# Tuning a minibinder against a PIN domain protein

The target is a PIN domain-containing protein from Alphaproteobacteria, or possibly one domain of it.

Target sequence: MAALPCLVTAKVAGTENQTRFVIDSSVVIPWYLEQSLTPISLLFLQRLEHCQAPGVISSHVSQVLWSYCQEDLLSGTVGAAALRHFRRAMKHKITPSEDLADRALEISLDLRLAPPLCLYFALAERQEADLVTAFQPFHEAVRGTPYAAMVTDLRTFH

Starting binder, 87 residues: SRSLDHPYTVAVELGGALVFFLAGGDRAYVLIDDDESPLAGLDDAATREEYREEIREQLRREFPDASDEQVEEQVDLLMAALEEAAR

Structure prediction before any mutation:
Amino acid sequence: MAALPCLVTAKVAGTENQTRFVIDSSVVIPWYLEQSLTPISLLFLQRLEHCQAPGVISSHVSQVLWSYCQEDLLSGTVGAAALRHFRRAMKHKITPSEDLADRALEISLDLRLAPPLCLYFALAERQEADLVTAFQPFHEAVRGTPYAAMVTDLRTFH
Amino acid sequence: SRSLDHPYTVAVELGGALVFFLAGGDRAYVLIDDDESPLAGLDDAATREEYREEIREQLRREFPDASDEQVEEQVDLLMAALEEAAR
């Protein structure tokens, strides 16, 4: 039996006290192309006031949308519309990557993970936020380090 | 080259707002660019028929090899998703 269709637009969270989140492209892409993670990823679209990201996320989202267009899984028109919607949705929720660069390099040296990827960790640390991600290299990089405490797996989020 | 037999996304302008439909199998998700604007029109039969035609035309543009029967089945699915979202 198919799951009920759902509308994901502006929904106001109640009076609940909620954790701050940093999100990456693995959370965003299922907003625009149905995947097994789409239902759980849409919970973050409903709570955008609690979400933020480093500026590099726009490049990461663009890269994945481009790949899907190259694989003919998404038309170029839909890809462009998705990026435009994403940028509007995240307006005022982006920290410029240059503001995070020094700390991102330090974390990169600790984790042996490329500095552009460590911008997410730098932002999460600064904001005392959870980095929510399904991107396995993030989880692998932090395993056994103190950074693991700031990373939450999208696939098990509830 | 894309087929209605596989998961797809289409973006359709309905009631002046851009609506994304994420379809796969017998279900669809609806993402609306402008909150609730298209949903407000769904209690009007003429508006529902206008929306069906807009969706049908977009699916024909995106999936030119799909049969009329396939397109109409997807129009039914996407309209049902839109109506469910309005509840």

The site combines a stretch from target Pro30 to Glu34, nearby Thr38 and Leu42, a loop from Asp72 to Ser75, and a helical face bearing Val78, Ala81, Ala82, His85 and Arg88. All structures and binding changes here are computed predictions, not measurements. Each mutant is built on the working design, the best so far, and compared with it.

1. Arg27→Tyr changes a residue on the binder's third strand that grazes target Ala2 and Ala3. It is predicted to be strongly deleterious and is dropped. No reliable binding pose emerges, and such light contacts do not explain so large a loss.

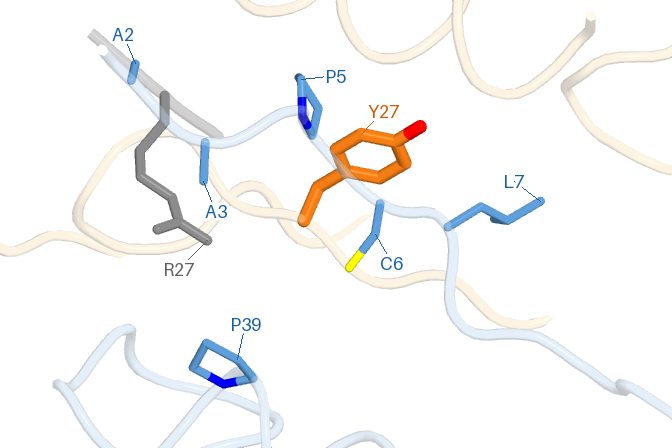
Arg27→Tyr overlaid on the earlier pose, with the old side chain gray, the new one orange, and target residues including Ala2 and Ala3 blue. In every panel, a dashed line is a polar contact in that particular model; the text goes by what most predictions agree on, which may be fewer bonds.

2. Thr9→Phe replaces a first-strand residue that hydrogen-bonds to the backbone of target Tyr32 and rests against Val78. Predicted binding falls sharply, so threonine stays. The mutant cannot be placed with confidence, plausibly because phenylalanine removes the hydroxyl and forces a ring into a small space.

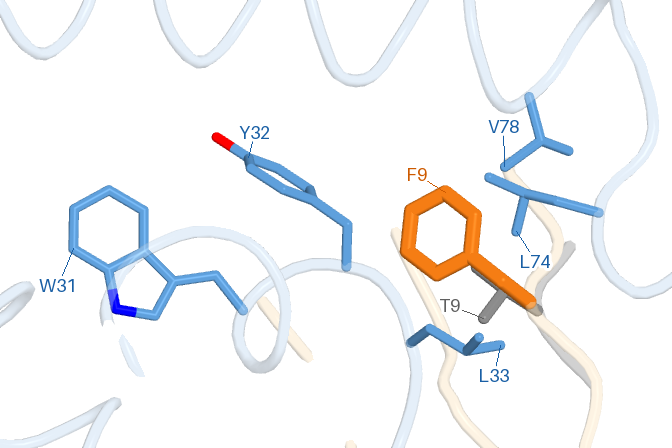
Thr9→Phe overlaid on the earlier pose, near target Tyr32 and Val78.

3. Gly24→Ser adds a side chain at a second-strand position with no lasting target contact. This is predicted to be beneficial and joins the working design. The serine brushes target Glu34, while binder Arg2 gains contact with target Leu73 and binder Phe20 with target Tyr32. Replacing flexible glycine may steady the strand.

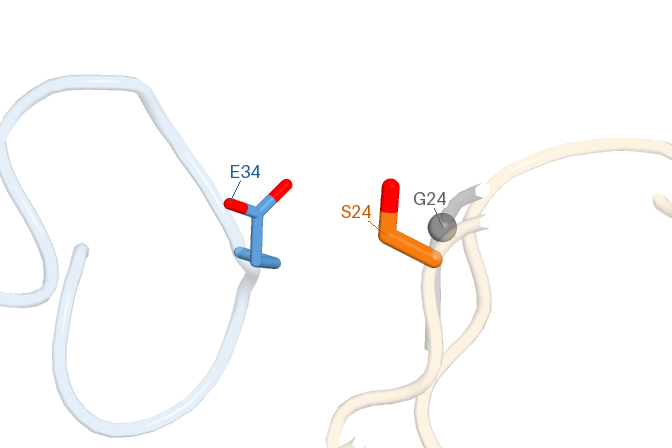
Gly24→Ser beside target Glu34.

4. Asp34→Ser removes a charge from a binder loop position that has no regular partner on the target. The prediction is neutral, and aspartate is retained. Serine finds no partner either, although binder Asp33 gains packing against target His85.

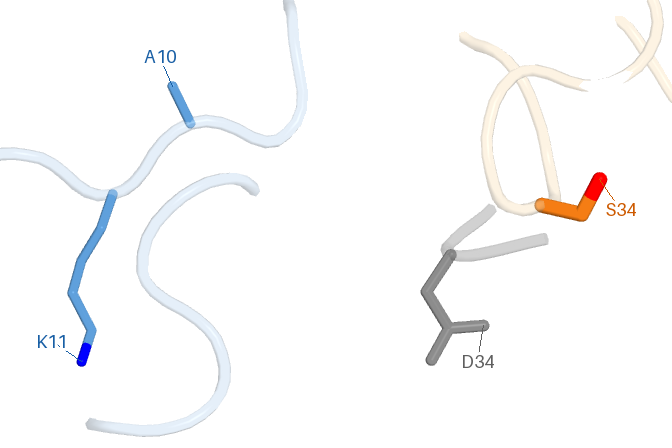
Asp34→Ser with target Ala10 and Lys11.

5. Leu22→Val shortens a second-strand side chain lying against target Tyr32, Leu33 and Glu34. The modelled interaction gets weaker, and the mutant is set aside. Valine keeps those neighbours, and binder Tyr29 gains hydrogen bonds to the backbone of target Pro30 and Trp31. The cost may lie elsewhere: binder Arg2 loses its salt bridge to target Asp72 and its contact with Leu74, and binder Phe20 leaves target Tyr32.

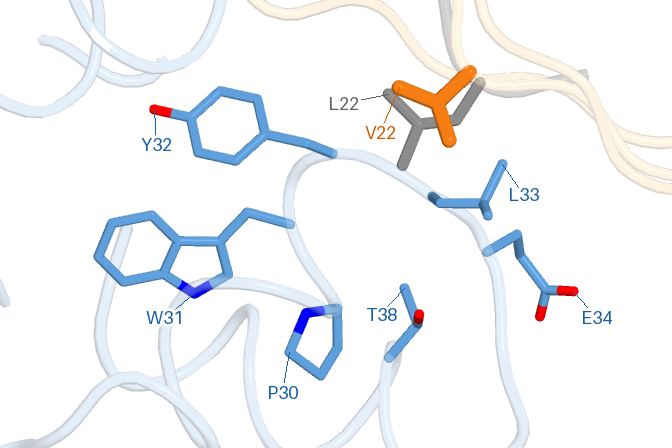
Leu22→Val against target Tyr32, Leu33 and Glu34.

6. Leu22→Met + Arg27→Lys changes the same leucine along with an arginine that now forms a salt bridge with target Glu34. The pair is predicted to diminish binding and is discarded. Methionine trades target Glu34 for Trp31, and lysine only skims Ala3. Losing hold of Glu34 may matter, but the two effects cannot be separated.

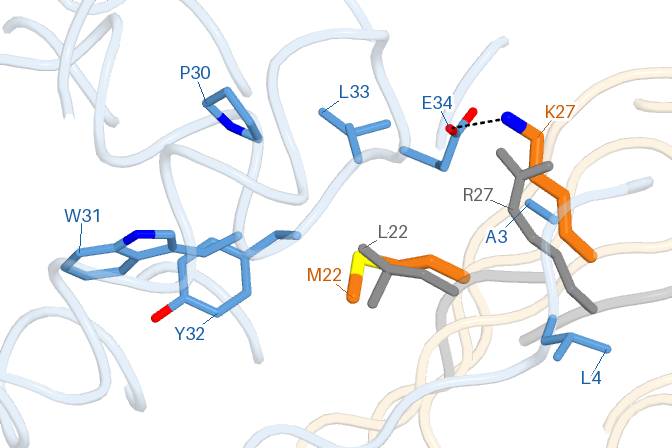
Leu22→Met + Arg27→Lys near target Ala3 and Pro30 through Glu34.

7. Phe20→Leu + Leu22→Val trims two second-strand residues, the first touching target Tyr32, Ala81, Ala82 and His85, the second Tyr32 through Glu34. The combination is predicted to boost binding, and both mutations are carried forward. Leucine gives up target His85, valine keeps its position's partners, and the pose shifts. Binder Tyr29 exchanges packing against target Glu34 for hydrogen bonds to the Pro30 and Trp31 backbone, and binder Asp33 settles against target Arg88. Binder Arg2 loses its salt bridge and its contact with target Ser75. Since valine alone is unfavorable, Leu20 makes the difference in this pairing, perhaps by letting the sheet sit better against the target helix.

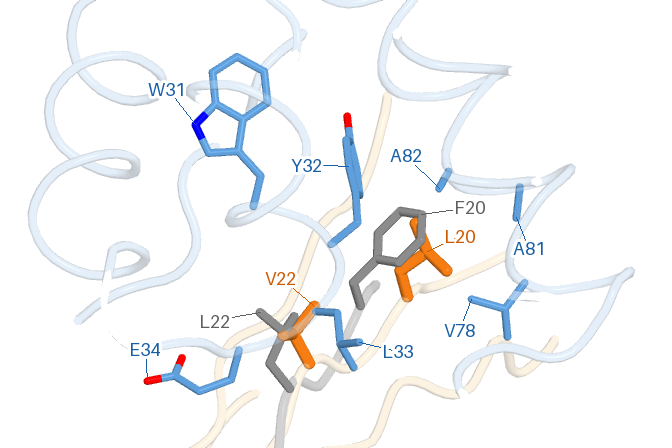
Phe20→Leu + Leu22→Val with target Tyr32, Glu34, Ala81 and Ala82.

8. Tyr29→Phe + Asp33→Tyr alters that hydrogen-bonding third-strand tyrosine and the loop aspartate paired with target Arg88. The result is far inferior by the score, and neither is kept. Phenylalanine still meets target Thr38 and Leu42 but lacks the hydroxyl to bond with the backbone. The new tyrosine leans on target His85, and the Arg88 salt bridge disappears. Either polar loss could be responsible.

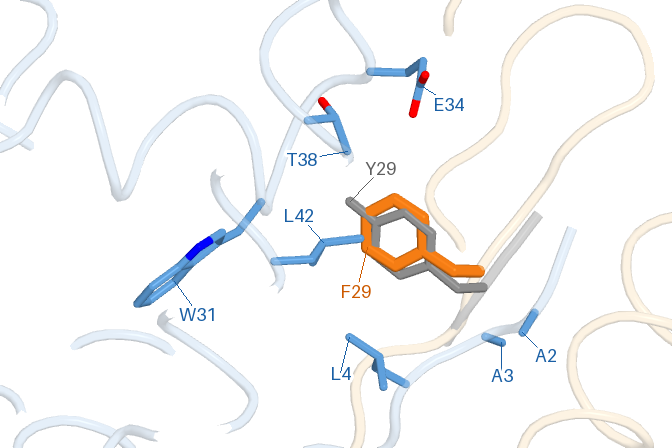
Tyr29→Phe near target Trp31, Thr38 and Leu42.

9. Arg2→Lys swaps a residue in the binder's N-terminal loop that lies against target Asp72 and Leu73. Predicted binding is about unchanged, so arginine remains. Lysine makes only glancing contact with target Asp72 and Leu74, suggesting that the arginine's packing adds little in this pose.

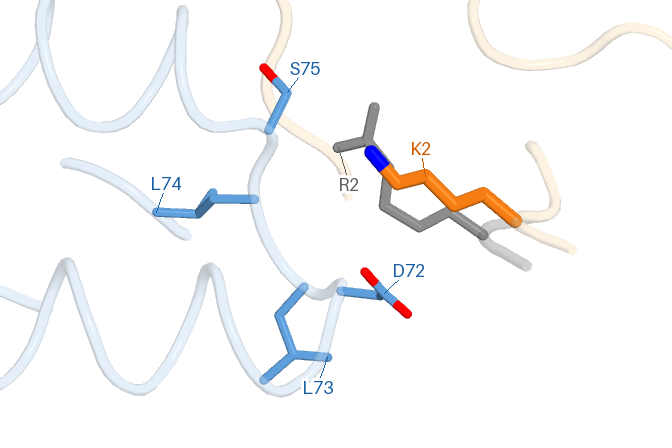
Arg2→Lys beside target Asp72 through Ser75.

10. Ile32→Lys + Glu36→Ile changes two binder loop residues, the first just reaching target His85 and the second making no stable contact. This is predicted to be deleterious and is left behind. The new side chains are similarly uninvolved, so the contacts offer no explanation.

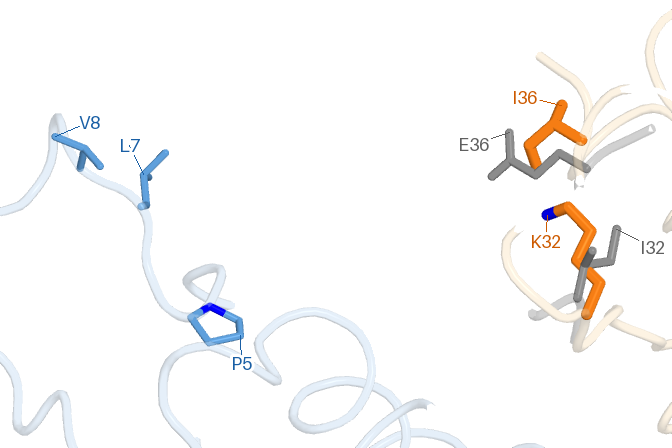
Ile32→Lys + Glu36→Ile with target Pro5, Leu7 and Val8.

11. Gln74→Arg adds a positive charge on the binder's third helix, where glutamine has no persistent target contact. The modelled interaction gets stronger, and the working design takes the mutation. Arg74 has no such contact either, but binder Arg2 regains its salt bridge with target Asp72 and its contact with Ser75. The effect is presumably indirect.

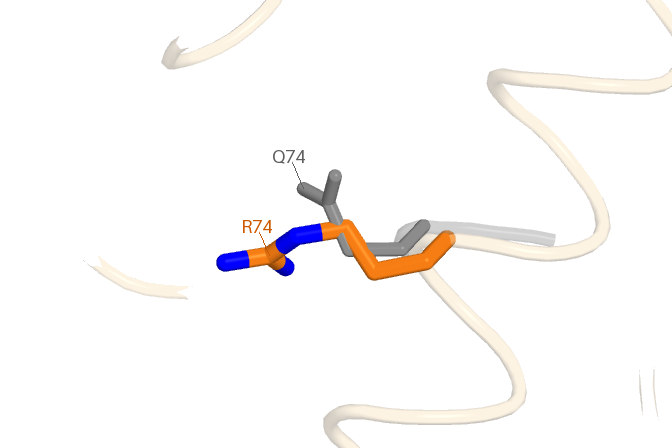
Gln74→Arg, with no target residue close enough to draw.

12. Arg2→Lys now replaces an arginine that runs along target Asp72 through Ser75, holding Asp72 by both a salt bridge and a backbone hydrogen bond. Here the swap is predicted to diminish binding, and it is rejected. Lysine keeps the charge but scarcely reaches Asp72. Arginine's broad guanidinium group seems to matter once it is fully engaged, which would fit the neutral result in mutant 9.

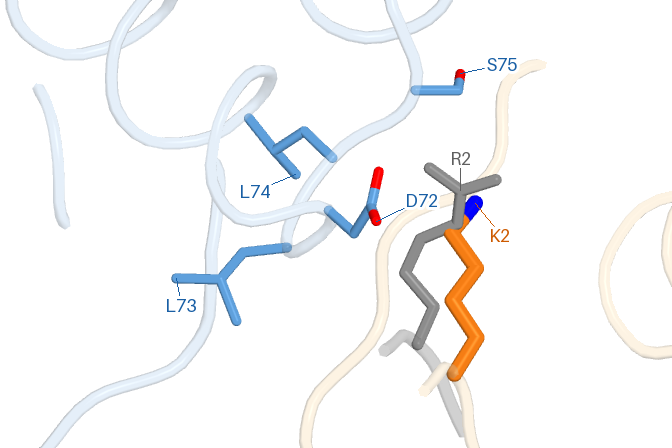
Arg2→Lys facing target Asp72, Leu73, Leu74 and Ser75.

13. Tyr8→Ile + Val10→Tyr changes first-strand residues that lightly touch target Leu33 and Val78, respectively. Modelled binding becomes much weaker, so both originals stay. The light contacts persist, but binder Arg2 loses its salt bridge and its packing against target Leu73 and Leu74. Changes in this strand may unsettle the preceding loop.

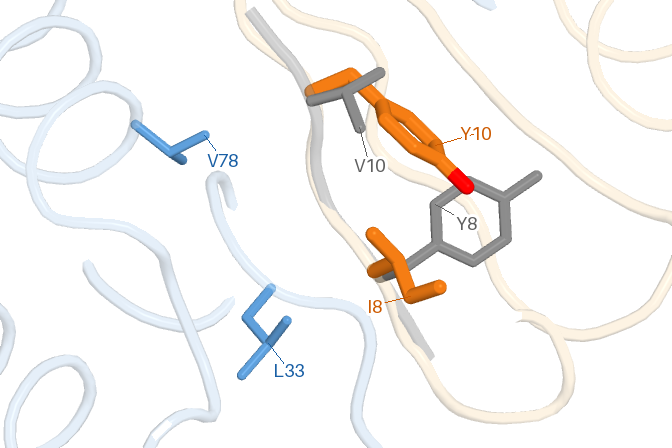
Tyr8→Ile + Val10→Tyr with target Leu33 and Val78.

14. Val10→Trp + Tyr29→Asp replaces the valine near target Val78 and the tyrosine that engages target Pro30, Trp31, Thr38 and Leu42. The pair is predicted to be severely deleterious and is dropped. No dependable pose is found. Aspartate lacks tyrosine's reach and ring, and tryptophan may crowd its surroundings, but neither can be singled out.

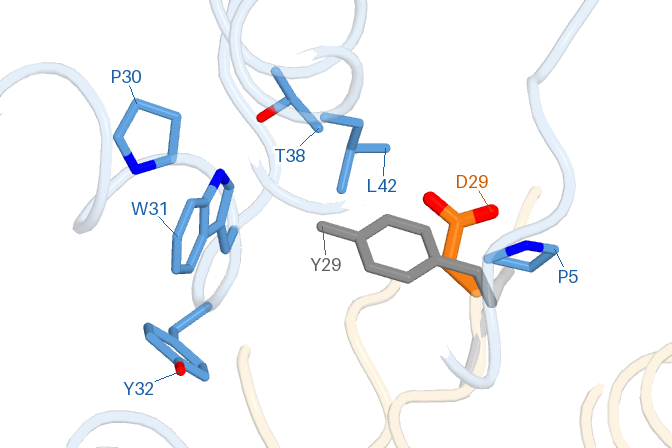
Tyr29→Asp overlaid on the earlier pose, near target Pro30, Trp31, Thr38 and Leu42.

15. Ile32→Tyr puts an aromatic ring at the binder loop position bordering target His85. It scores about level with the working design and is not adopted. Tyrosine also stays at the fringe, and a new salt bridge from binder Asp35 to target Arg88 brings no evident net gain.

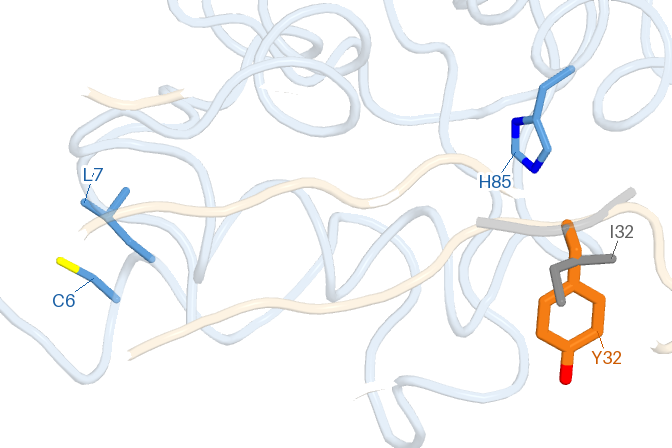
Ile32→Tyr with target Cys6, Leu7 and His85.

16. Asp34→Asn neutralizes a binder loop residue with no consistent target contact. The mutation is predicted to be neutral, and the working design stands. Asparagine merely brushes target Arg88. As with serine, the charge here appears dispensable.

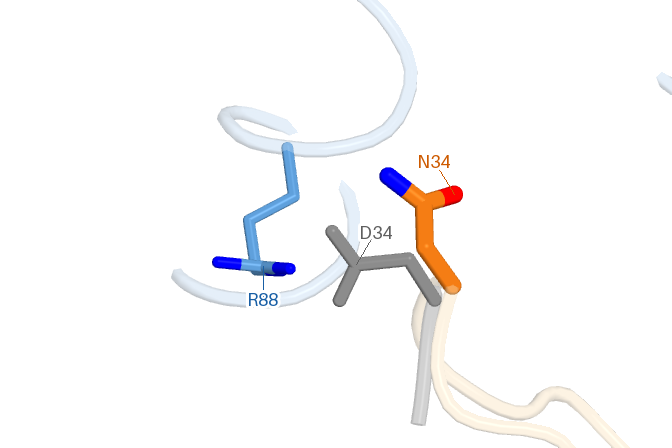
Asp34→Asn near target Arg88.

17. Tyr8→Ile, on its own, replaces the first-strand ring that grazes target Leu33. It is predicted to diminish binding greatly and is not kept. Isoleucine still grazes Leu33, but binder Arg2 again loses its salt bridge to target Asp72 and its packing with Leu73 and Leu74. This mutation could therefore account for mutant 13 by itself. The tyrosine may help position the N-terminal loop.

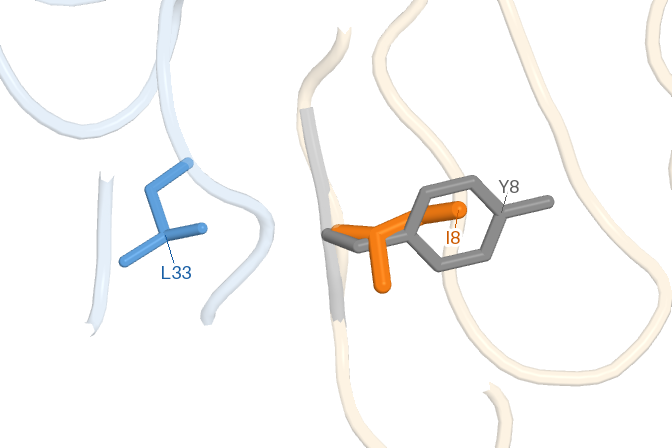
Tyr8→Ile beside target Leu33.

The best design is mutant 11, carrying Phe20→Leu + Leu22→Val + Gly24→Ser + Gln74→Arg. It is far superior to the start by the score, and its interface is predicted with confidence.

Final sequence: SRSLDHPYTVAVELGGALVLFVASGDRAYVLIDDDESPLAGLDDAATREEYREEIREQLRREFPDASDEQVEERVDLLMAALEEAAR

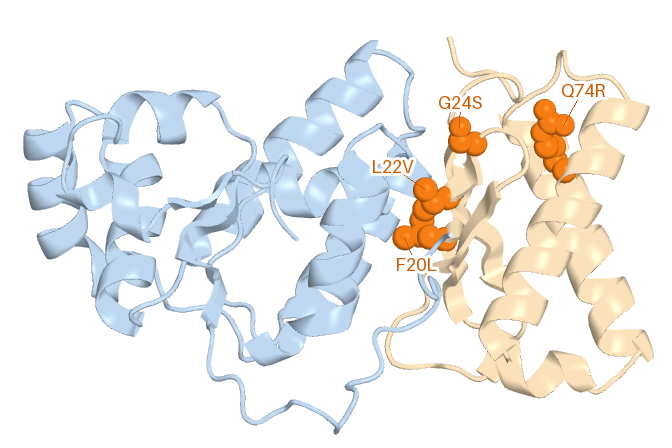
The final complex, with the target pale blue, the binder pale orange, and side chains that differ from the start as orange spheres.

Against this target, the predictions favor a sheet of moderately sized hydrophobic side chains. Binder Leu18, Leu20, Val22 and Leu31 cover target Tyr32, Leu33, Ala81 and His85, with Val22 favored only alongside Leu20. Polar anchors surround them: a small hydroxyl residue at binder position 9 and a tyrosine at 29 bond to the target backbone, while binder Arg2 and Asp33 pair with target Asp72 and Arg88. The evidence for positions 29 and 33 comes from contacts and double mutants only. Serine at 24 and arginine at 74 also help in the models, probably in large part indirectly.

The predictions tolerate serine or asparagine at binder position 34 and tyrosine at 32. They argue against a bulky ring at 9, lysine in place of a fully engaged Arg2, and removing the polar groups at 29 and 33 together. They also favor keeping binder Tyr8 and Arg27, where replacing even a lightly contacting side chain carries a large predicted cost.